# Fitting a helical minibinder to the loops of a DUF2237 protein

A tryptophan on a strand stands out in this binding site, most of which is built from loops. Those loops offer an arginine, a histidine and a stretch of greasy side chains around a proline. The target is a DUF2237 domain-containing protein from Dikarya, and its partner is a helical minibinder of 71 residues.

The target sequence: MDRPLNVFGRPLGQCGTDPVTGFYRDGYCNTGPADGGSHTVAAVVSRKWLEFSASKGNDLRPILSEGCSWCLCVSRWKQSLDAYRRGELPKEGVPKVKLEATHQRALDVVSLEDLKGFALDDAGGRSAAQDPALGGPIR

The starting binder: SPLERLEGAGITPREAYERFPELEGFFQRLAREARNPGFVLFLVRLMRQAYEDRDRQLAEALFDRLMRELQ

The two are predicted to dock like this:
């Protein structure tokens, strides 16, 4: 494949580079046969999720802080979703998802509807509504 | 310095993961010379856990964090 595809069937977007993430350490949530964890969910982590995940044996706090982008193991993302649905984790504990950067293989484990429920609506940081030159300051 | 010795060994993040059982002792010896030995030893312990969990992404990120801590 010339370029891996996201959950929409479009070219996979970049998740992040500070810190660098991705199974291949190239900023993309790409995957392959060697990726046993399927690090396919491009997410923005919260402090609540970092604490939750550490309590489940996945301590990322030495390398991530609130707001960092990370290619999560899809089962770890699902773990937080399930805990939220059981009332055991607040909604902020489920990492927000960069849908354009989430690999289509994530759909082997979770549904697109699940991911959309936690989507970052302005993935990639682009926002025309916040550009004062676009004829409309916030009013 | 411990960073100079680590860099001189030419260990890549991938190698730190793949050869972790062989390299753990070297990392622990470097940690004893670090500005914060307890924290560096903690990072090495997390790298061990990542190796056992086959979590290459985490192990490589922890190695990068260890290198920054040795600066």
């Amino acid at each position: 494949m010339d370029r891996p595809l996201n959950v929409f069937g479009r070219p996979l977007g970049q998740c992040g580079t500070d810190p660098v993430t991705g199974f291949y350490r190239d900023g993309y949530c790409n995957t392959g046969p060697a990726d046993g964890g399927s690090h396919t969910v491009a997410a923005v982590v919260s402090r609540k999720w970092l604490e939750f995940s550490a309590s489940k044996g996945n301590d990322l706090r030495p390398i991530l802080s609130e707001g960092c982008s990370w290619c999560l193991c899809v089962s770890r993302w699902k773990q937080s979703l399930d805990a939220y649905r059981r009332g055991e984790l607040p909604k902020e504990g489920v990492p927000k998802v960069k849908l354009e950067a989430t690999h289509q293989r994530a759909l082997d484990v979770v549904s697109l509807e699940d991911l959309k429920g936690f989507a970052l609506d302005d993935a990639g940081g682009r926002s025309a509504a916040q550009d004062p030159a676009l004829g409309g300051p916030i009013r | 310095s411990p960073l100079e010795r680590l860099e001189g060994a030419g260990i890549t993040p991938r190698e730190a993961y793949e050869r972790f059982p062989e390299l753990e002792g070297f990392f622990q010896r470097l940690a004893r010379e670090a500005r914060n030995p307890g924290f560096v030893l903690f990072l090495v312990r997390l790298m061990r856990q990542a190796y056992e969990d086959r979590d290459r992404q985490l192990a490589e990120a922890l190695f990068d964090r260890l290198m920054r801590e040795l600066q």

Every structure and outcome here is a prediction, with no affinity measurement behind it.

At the start, the binder's helix 3 rests F42, L43 and L46 on target P62. Helix 4 sets R56 against target F23, Q57 against target W70, and E60 and D64 against target R25, while its L58, A61 and R65 gather around target I63. Each mutant is made from, and compared with, the working design, meaning the best one so far.

## Helices 3 and 4 across the site

What happens when helix 4 takes both Q57->F and E60->F? Predicted binding is reduced, and the binder's placement becomes uncertain. Binder Q57 hydrogen-bonds to target T21 and the backbone of G22 and C71, while binder E60 forms a salt bridge with target R25. Phenylalanine can do neither job, so either swap could be responsible.

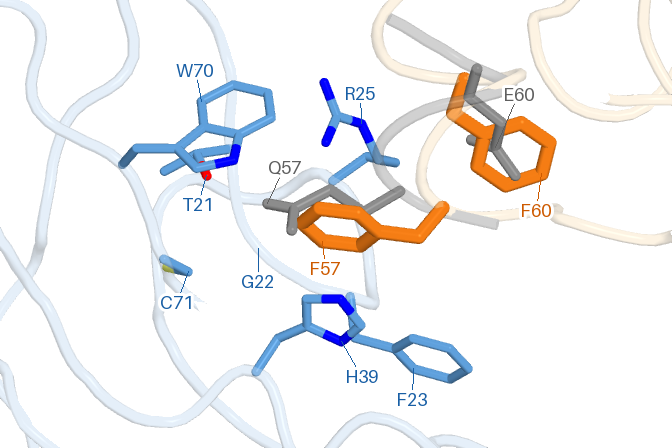
Q57->F and E60->F, with old side chains in gray, new ones in orange, and target residues including T21, R25 and W70 in blue. These views use one predicted model apiece and draw its polar contacts as dashes; the text counts only contacts that most of the models share.

How does F42->I on helix 3 fare alongside A61->V on helix 4? The pair is expected to hurt badly, and it yields no reliable complex. Binder F42 lies against target P62, and binder A61 against target I63. Losing the flat ring may loosen the first contact, and a branched valine may crowd the second, but the effects cannot be separated.

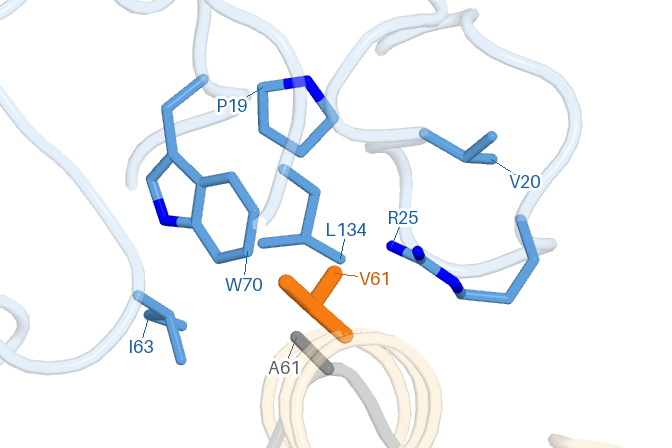
A61->V, shown with target R25, I63 and W70.

What does D53->N do at the end of helix 3? Predicted binding is improved, and this mutant becomes the working design. The aspartate only grazes target G57, while the asparagine grazes both G57 and R76. Elsewhere, binder L46 gains contact with target D59, and binder Q57 with target H39. An amide keeps the aspartate's size without its charge, which may let the helices settle a little differently, though such faint local contacts do not establish a cause.

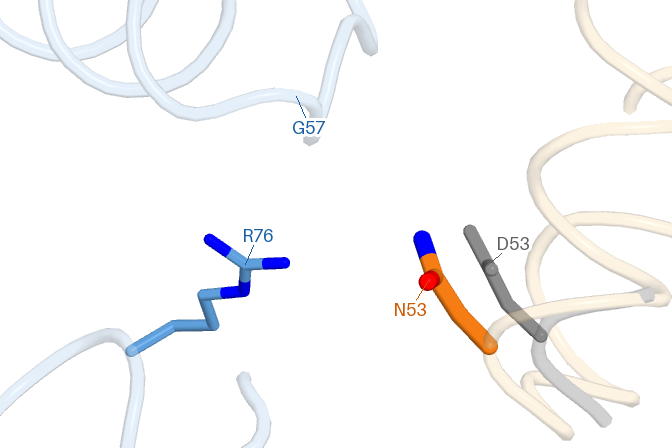
D53->N beside target G57 and R76.

And D64->Y, along helix 4? It is expected to reduce affinity sharply. The aspartate forms a salt bridge with target R25, sharing that arginine with binder E60. The tyrosine mutant cannot be placed with confidence, which suggests that a bulky, neutral ring is a poor substitute for a negative charge here.

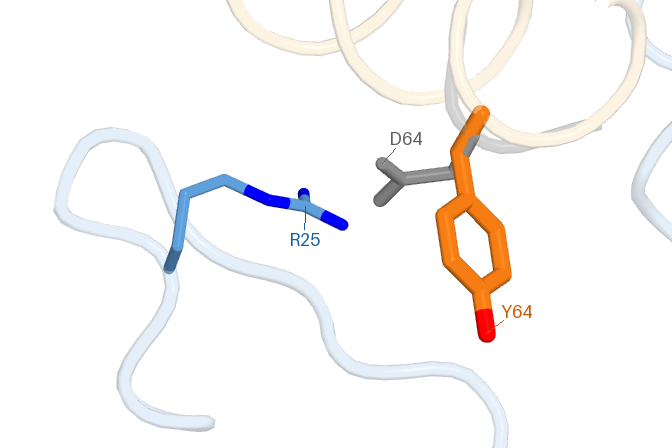
D64->Y next to target R25.

What comes of combining P13->W on helix 2 with N53->Q? Predicted binding falls steeply, leaving the docking in doubt. Both original residues sit at the fringe, binder P13 just reaching target R25 and binder N53 skimming target G57 and R76. Each replacement is larger and might not fit, but these light contacts do little to explain the loss.

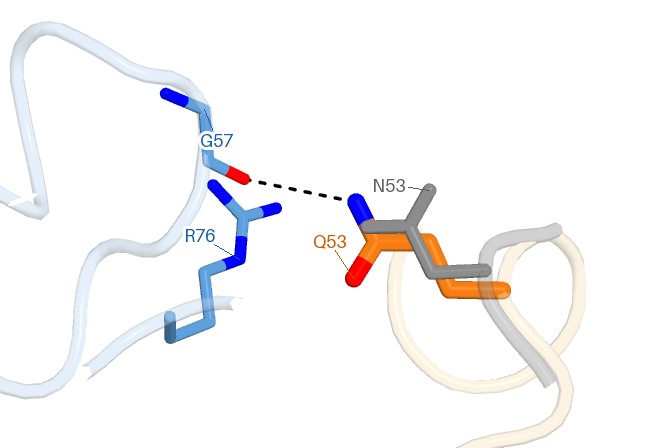
N53->Q with target G57 and R76.

How does helix 3 respond to F42->S on its own? This swap is expected to hurt a great deal, and no dependable bound arrangement emerges. In the working design, binder F42 only brushes target D59 and P62, so direct contact hardly accounts for the drop. A large ring may shelter the proline or support the binder's own packing in a way that a small, polar serine cannot.

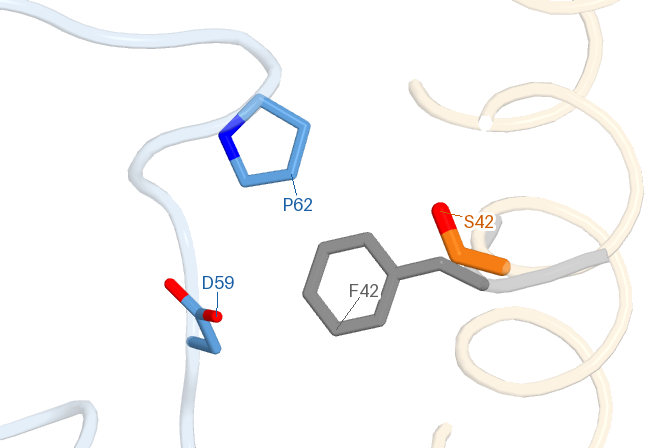
F42->S near target D59 and P62.

## The connecting loop and its flanking helices

What is the effect of D55->H, in the loop between helices 3 and 4? Predicted binding is greatly reduced. Binder D55 hydrogen-bonds to target H39, and its compact carboxylate is a natural acceptor for a histidine's ring NH. A histidine on the binder side is bulkier and lacks the negative charge, which probably spoils the pairing, although the mutant's contacts are too uncertain to read.

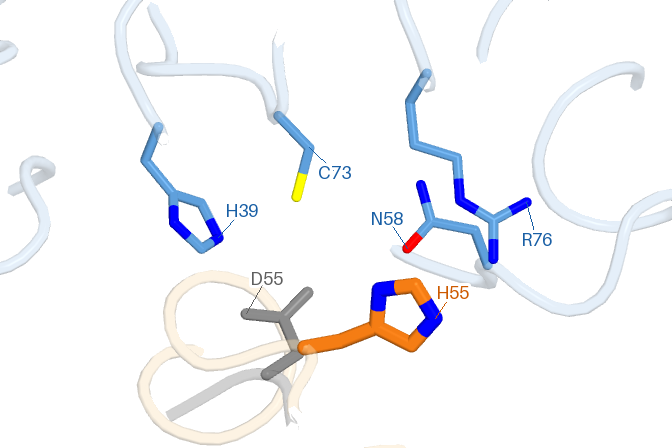
D55->H laid onto the earlier design's pose, with target H39, N58, C73 and R76.

What about D55->N at the same spot? A large loss of affinity is predicted, with no trustworthy fit to the target. Asparagine has nearly the shape of aspartate and could in principle still hydrogen-bond to target H39. The result therefore points to the charged carboxylate itself, whether it serves that bond or steadies the binder's loop.

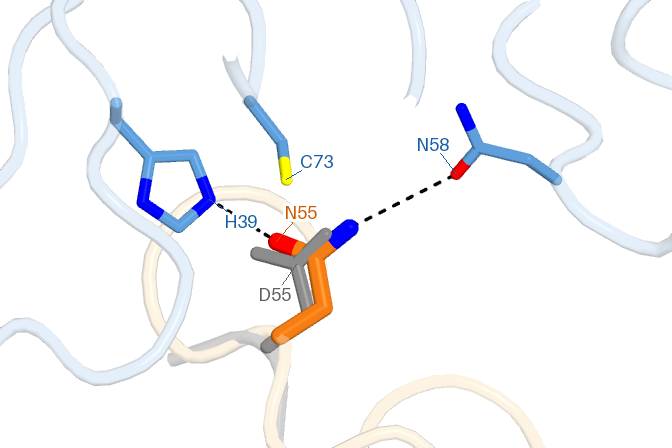
D55->N among target H39, N58 and C73.

Where do R56->V and A61->E, both on helix 4, take the design? Together they are expected to hurt severely, and the binding geometry is unresolved. Binder R56 leans on target F23, a ring that valine may be too short to cover. Binder A61 sits lightly by target I63 and W70, where glutamate would bring bulk and charge to a nonpolar surface. Either could do the damage.

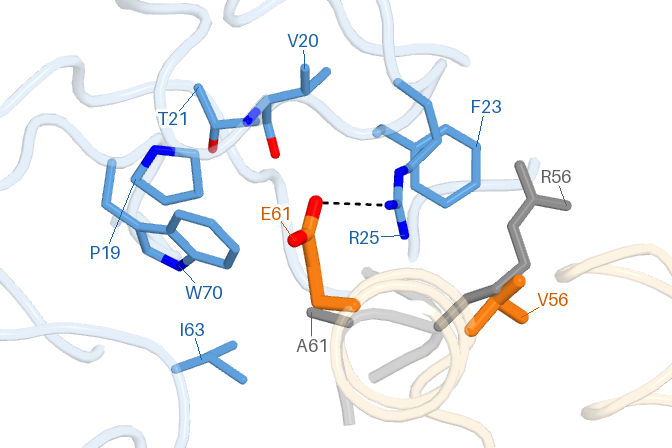
A61->E and R56->V, with target residues including F23, I63 and W70.

How does the loop take to D55->S? Predicted binding drops a long way, and the binder finds no convincing position. Serine can form hydrogen bonds, but it is shorter than aspartate and neutral. Being small and polar is apparently not enough to replace the carboxylate facing target H39.

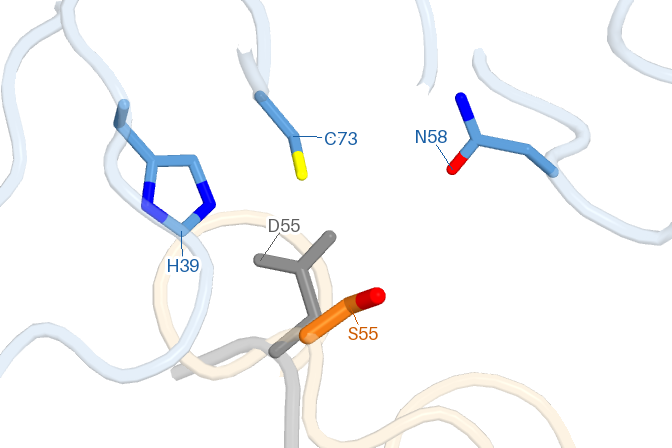
D55->S alongside target H39, N58 and C73.

Back on helix 3, what follows from F42->G? The swap is expected to reduce affinity heavily, and the modelled complex is unreliable. Glycine removes the ring that skirts target D59 and P62, and it also tends to loosen helices. Since serine fares poorly too, the missing ring is the simplest shared explanation.

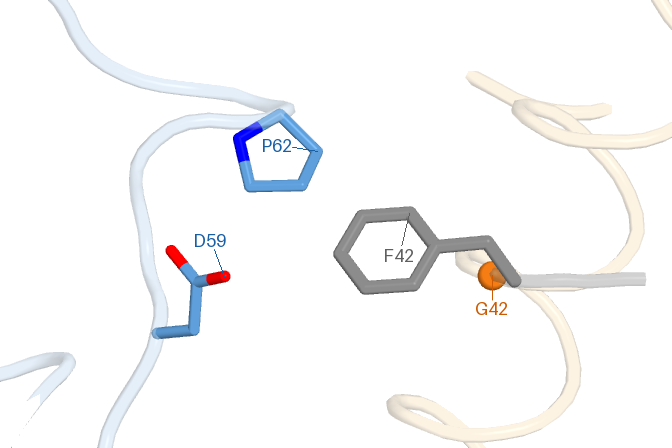
F42->G with target D59 and P62.

What does R56->T do by itself? It leaves predicted binding much weaker and the binder's orientation unclear. Arginine can lay its long chain and flat, charged tip against an aromatic ring such as target F23. Threonine, like the valine tried earlier, is short and branches close to the backbone, so lost reach is a plausible cause.

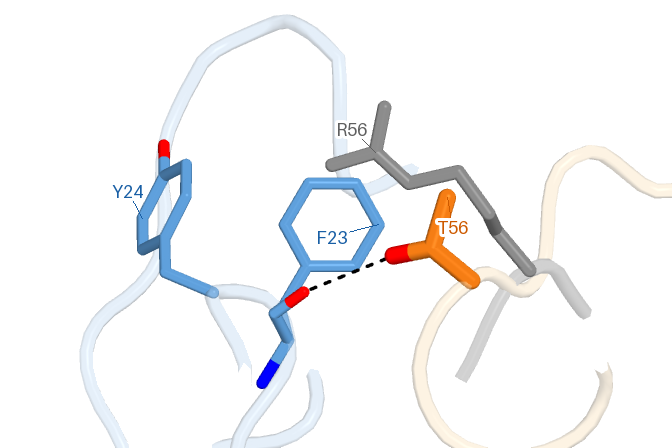
R56->T beside target F23 and Y24.

## Along the target loop from G57 to I63

How do L46->Y on helix 3 and L62->V on helix 4 work out together? They are expected to hurt considerably, and no firm picture of the complex results. Binder L46 presses against target D59 and P62, while binder L62 makes only glancing contact with target P62 and I63. Tyrosine may overfill the first space and valine may underfill the second, but neither swap is tested alone.

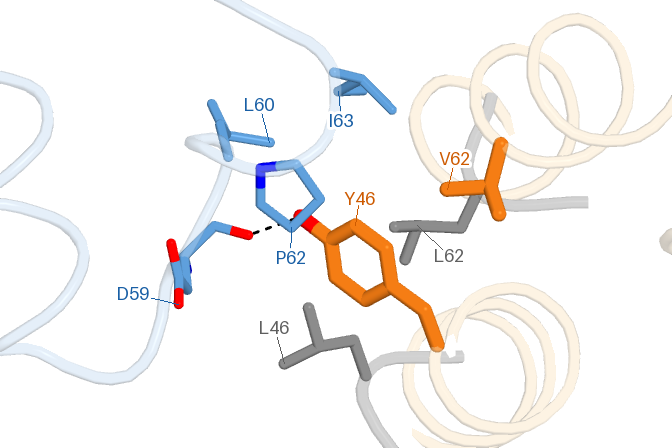
L46->Y and L62->V, with target D59, L60, P62 and I63.

What if the only swap is L62->F? Predicted binding is reduced. The ring sits more fully against target P62 and I63 than the leucine does, and binder L58 picks up target W70, but binder L46 loses its hold on target D59. The extra bulk may shift the helices at a cost that outweighs the added packing.

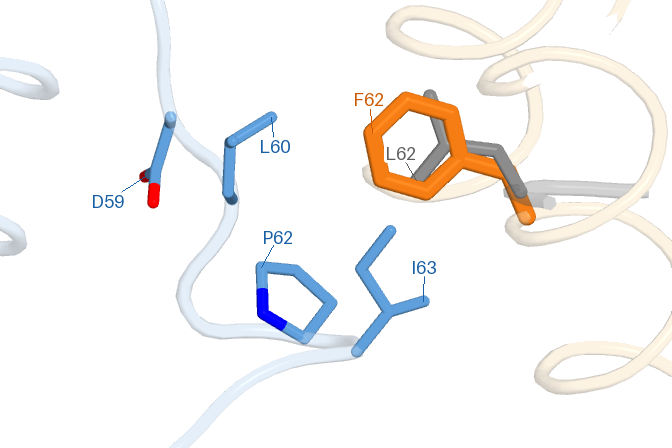
L62->F next to target D59, L60, P62 and I63.

What happens with G25->P on helix 2 plus L58->A on helix 4? The pair is expected to enhance affinity greatly, and both swaps enter the working design. Binder L58 rests on target L60 and I63, whereas the alanine merely skims those residues and W70. Meanwhile, binder Q49 comes to lie against target G57 and N58, hydrogen-bonding to the G57 backbone.

The smaller side chain may let helix 3 draw closer to this loop. Binder position 25 has no lasting contact with the target before or after, but a rigid proline could alter the binder's shape, so the credit stays with the pair.

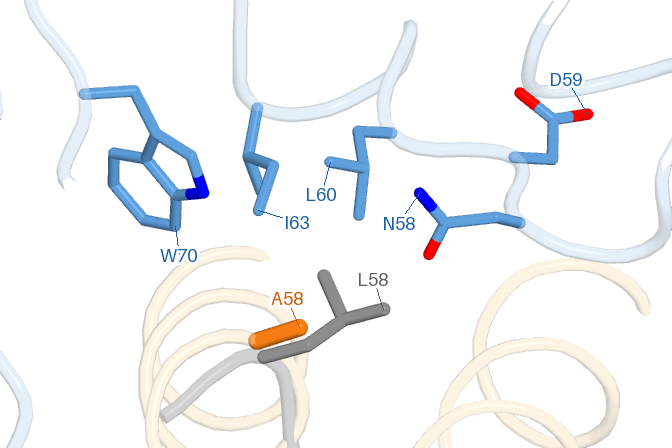
L58->A among target N58, D59, L60, I63 and W70.

## From the connecting loop back along helix 3

In this new setting, what does D55->F do? Predicted binding is far poorer, and where the binder sits is uncertain. Phenylalanine has no side-chain atom that can keep the hydrogen bond to target H39. Like histidine, asparagine and serine, it also lacks the negative charge that this position seems to need.

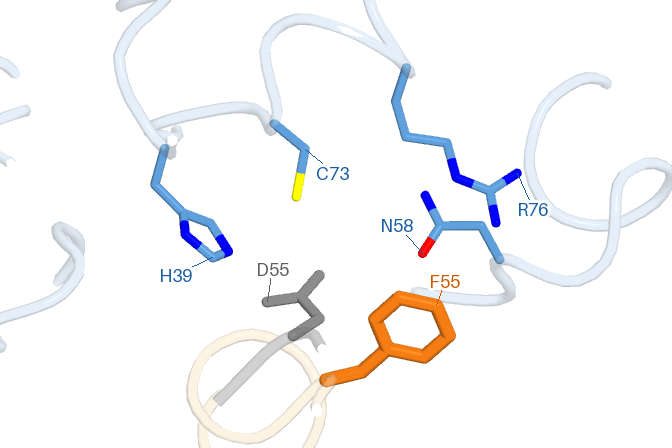
D55->F overlaid on the earlier design's pose, with target H39, N58, C73 and R76.

How does L46->G play out on helix 3? It is expected to hurt substantially. The leucine covers target D59 and P62, while glycine keeps no consistent contact at all. Binder L62 gains contact with target P62, but that apparently cannot make up for the lost nonpolar surface and perhaps a floppier helix.

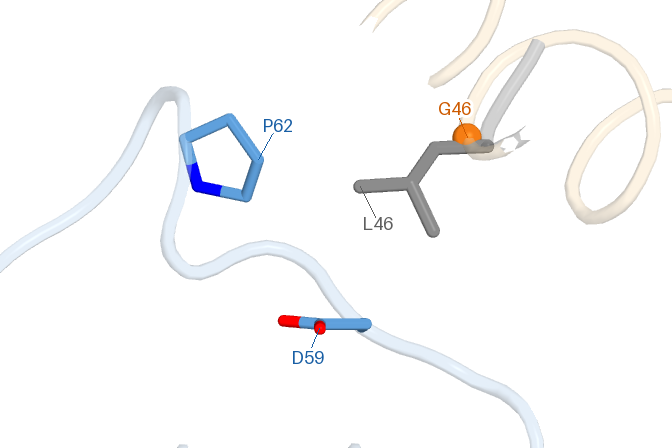
L46->G near target D59 and P62.

What about Q49->T on helix 3 together with D55->T in the loop? Modelled affinity falls sharply, with no credible docking. Threonine is probably too short to reach the backbone of target G57 as binder Q49 does, and at binder position 55 it removes the carboxylate paired with target H39. Other swaps of D55 are damaging alone, so this mutant cannot show how much Q49 matters.

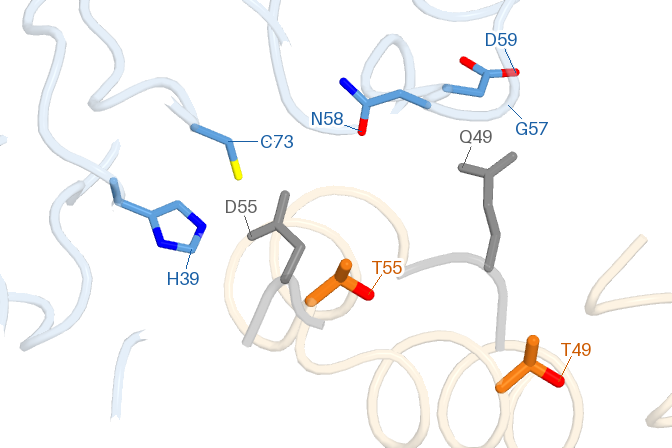
Q49->T and D55->T laid onto the earlier design's pose, with target residues including H39, G57 and N58.

What results from E15->I on helix 2 and F42->Y on helix 3? Predicted binding is improved, and the working design takes on both swaps. Where phenylalanine only brushes the target loop, tyrosine hydrogen-bonds to target D59 and settles against P62. Keeping the ring while adding a hydroxyl suits a spot where an acid lies near a proline. Binder position 15 makes no stable target contact in either form, so the tyrosine offers the more visible explanation, though its effect is not isolated.

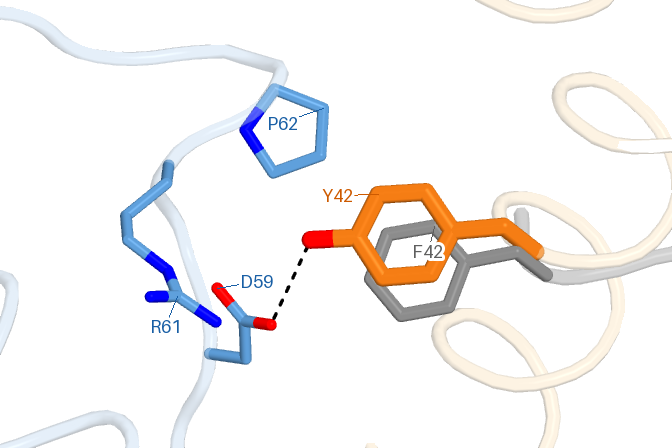
F42->Y with target D59, R61 and P62.

## The interface as a whole

The best design overall carries E15->I, G25->P, F42->Y, D53->N and L58->A. Its predicted binding is greatly improved over the start, and its interface is modelled with confidence.

Its sequence: SPLERLEGAGITPRIAYERFPELEPFFQRLAREARNPGFVLYLVRLMRQAYENRDRQAAEALFDRLMRELQ

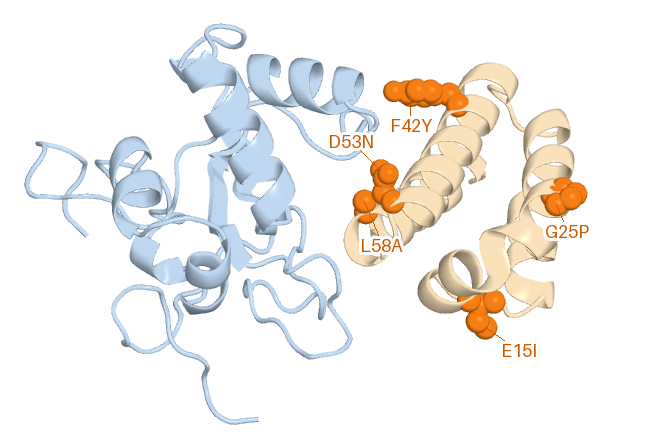
The whole final complex, with the target in pale blue, the binder in pale orange and side chains that differ from the start as orange spheres.

On the polar side of the site, the predictions favor an aspartate at binder position 55 for target H39, and acids at 60 and 64 for target R25. They also favor the long binder R56 against target F23. Binder Q57 lies on target W70 and hydrogen-bonds to T21 and the backbone of G22 and C71. Single swaps support the binder's D55, R56 and D64, while its Q57 and E60 are tested only together.

Around target P62, the predictions favor leucine at binder position 46 and an aromatic ring at 42, where tyrosine can also bond to target D59. Binder L43 completes that patch, and the binder's A61, L62 and R65 cover target I63. In the best design, the neutral amides of binder Q49 and N53 both hydrogen-bond to the backbone of target G57. A small alanine at binder position 58 is favored too, at least in company with proline at 25.

The predictions argue against replacing the binder's acids at 55 and 64 with neutral residues, trimming its side chains at 42, 46 or 56, or adding bulk at 62. Large rings in place of polar contacts fare poorly wherever they are tried, so the favored binder keeps its hydrogen bonds and salt bridges and fits the target's proline loop without crowding it.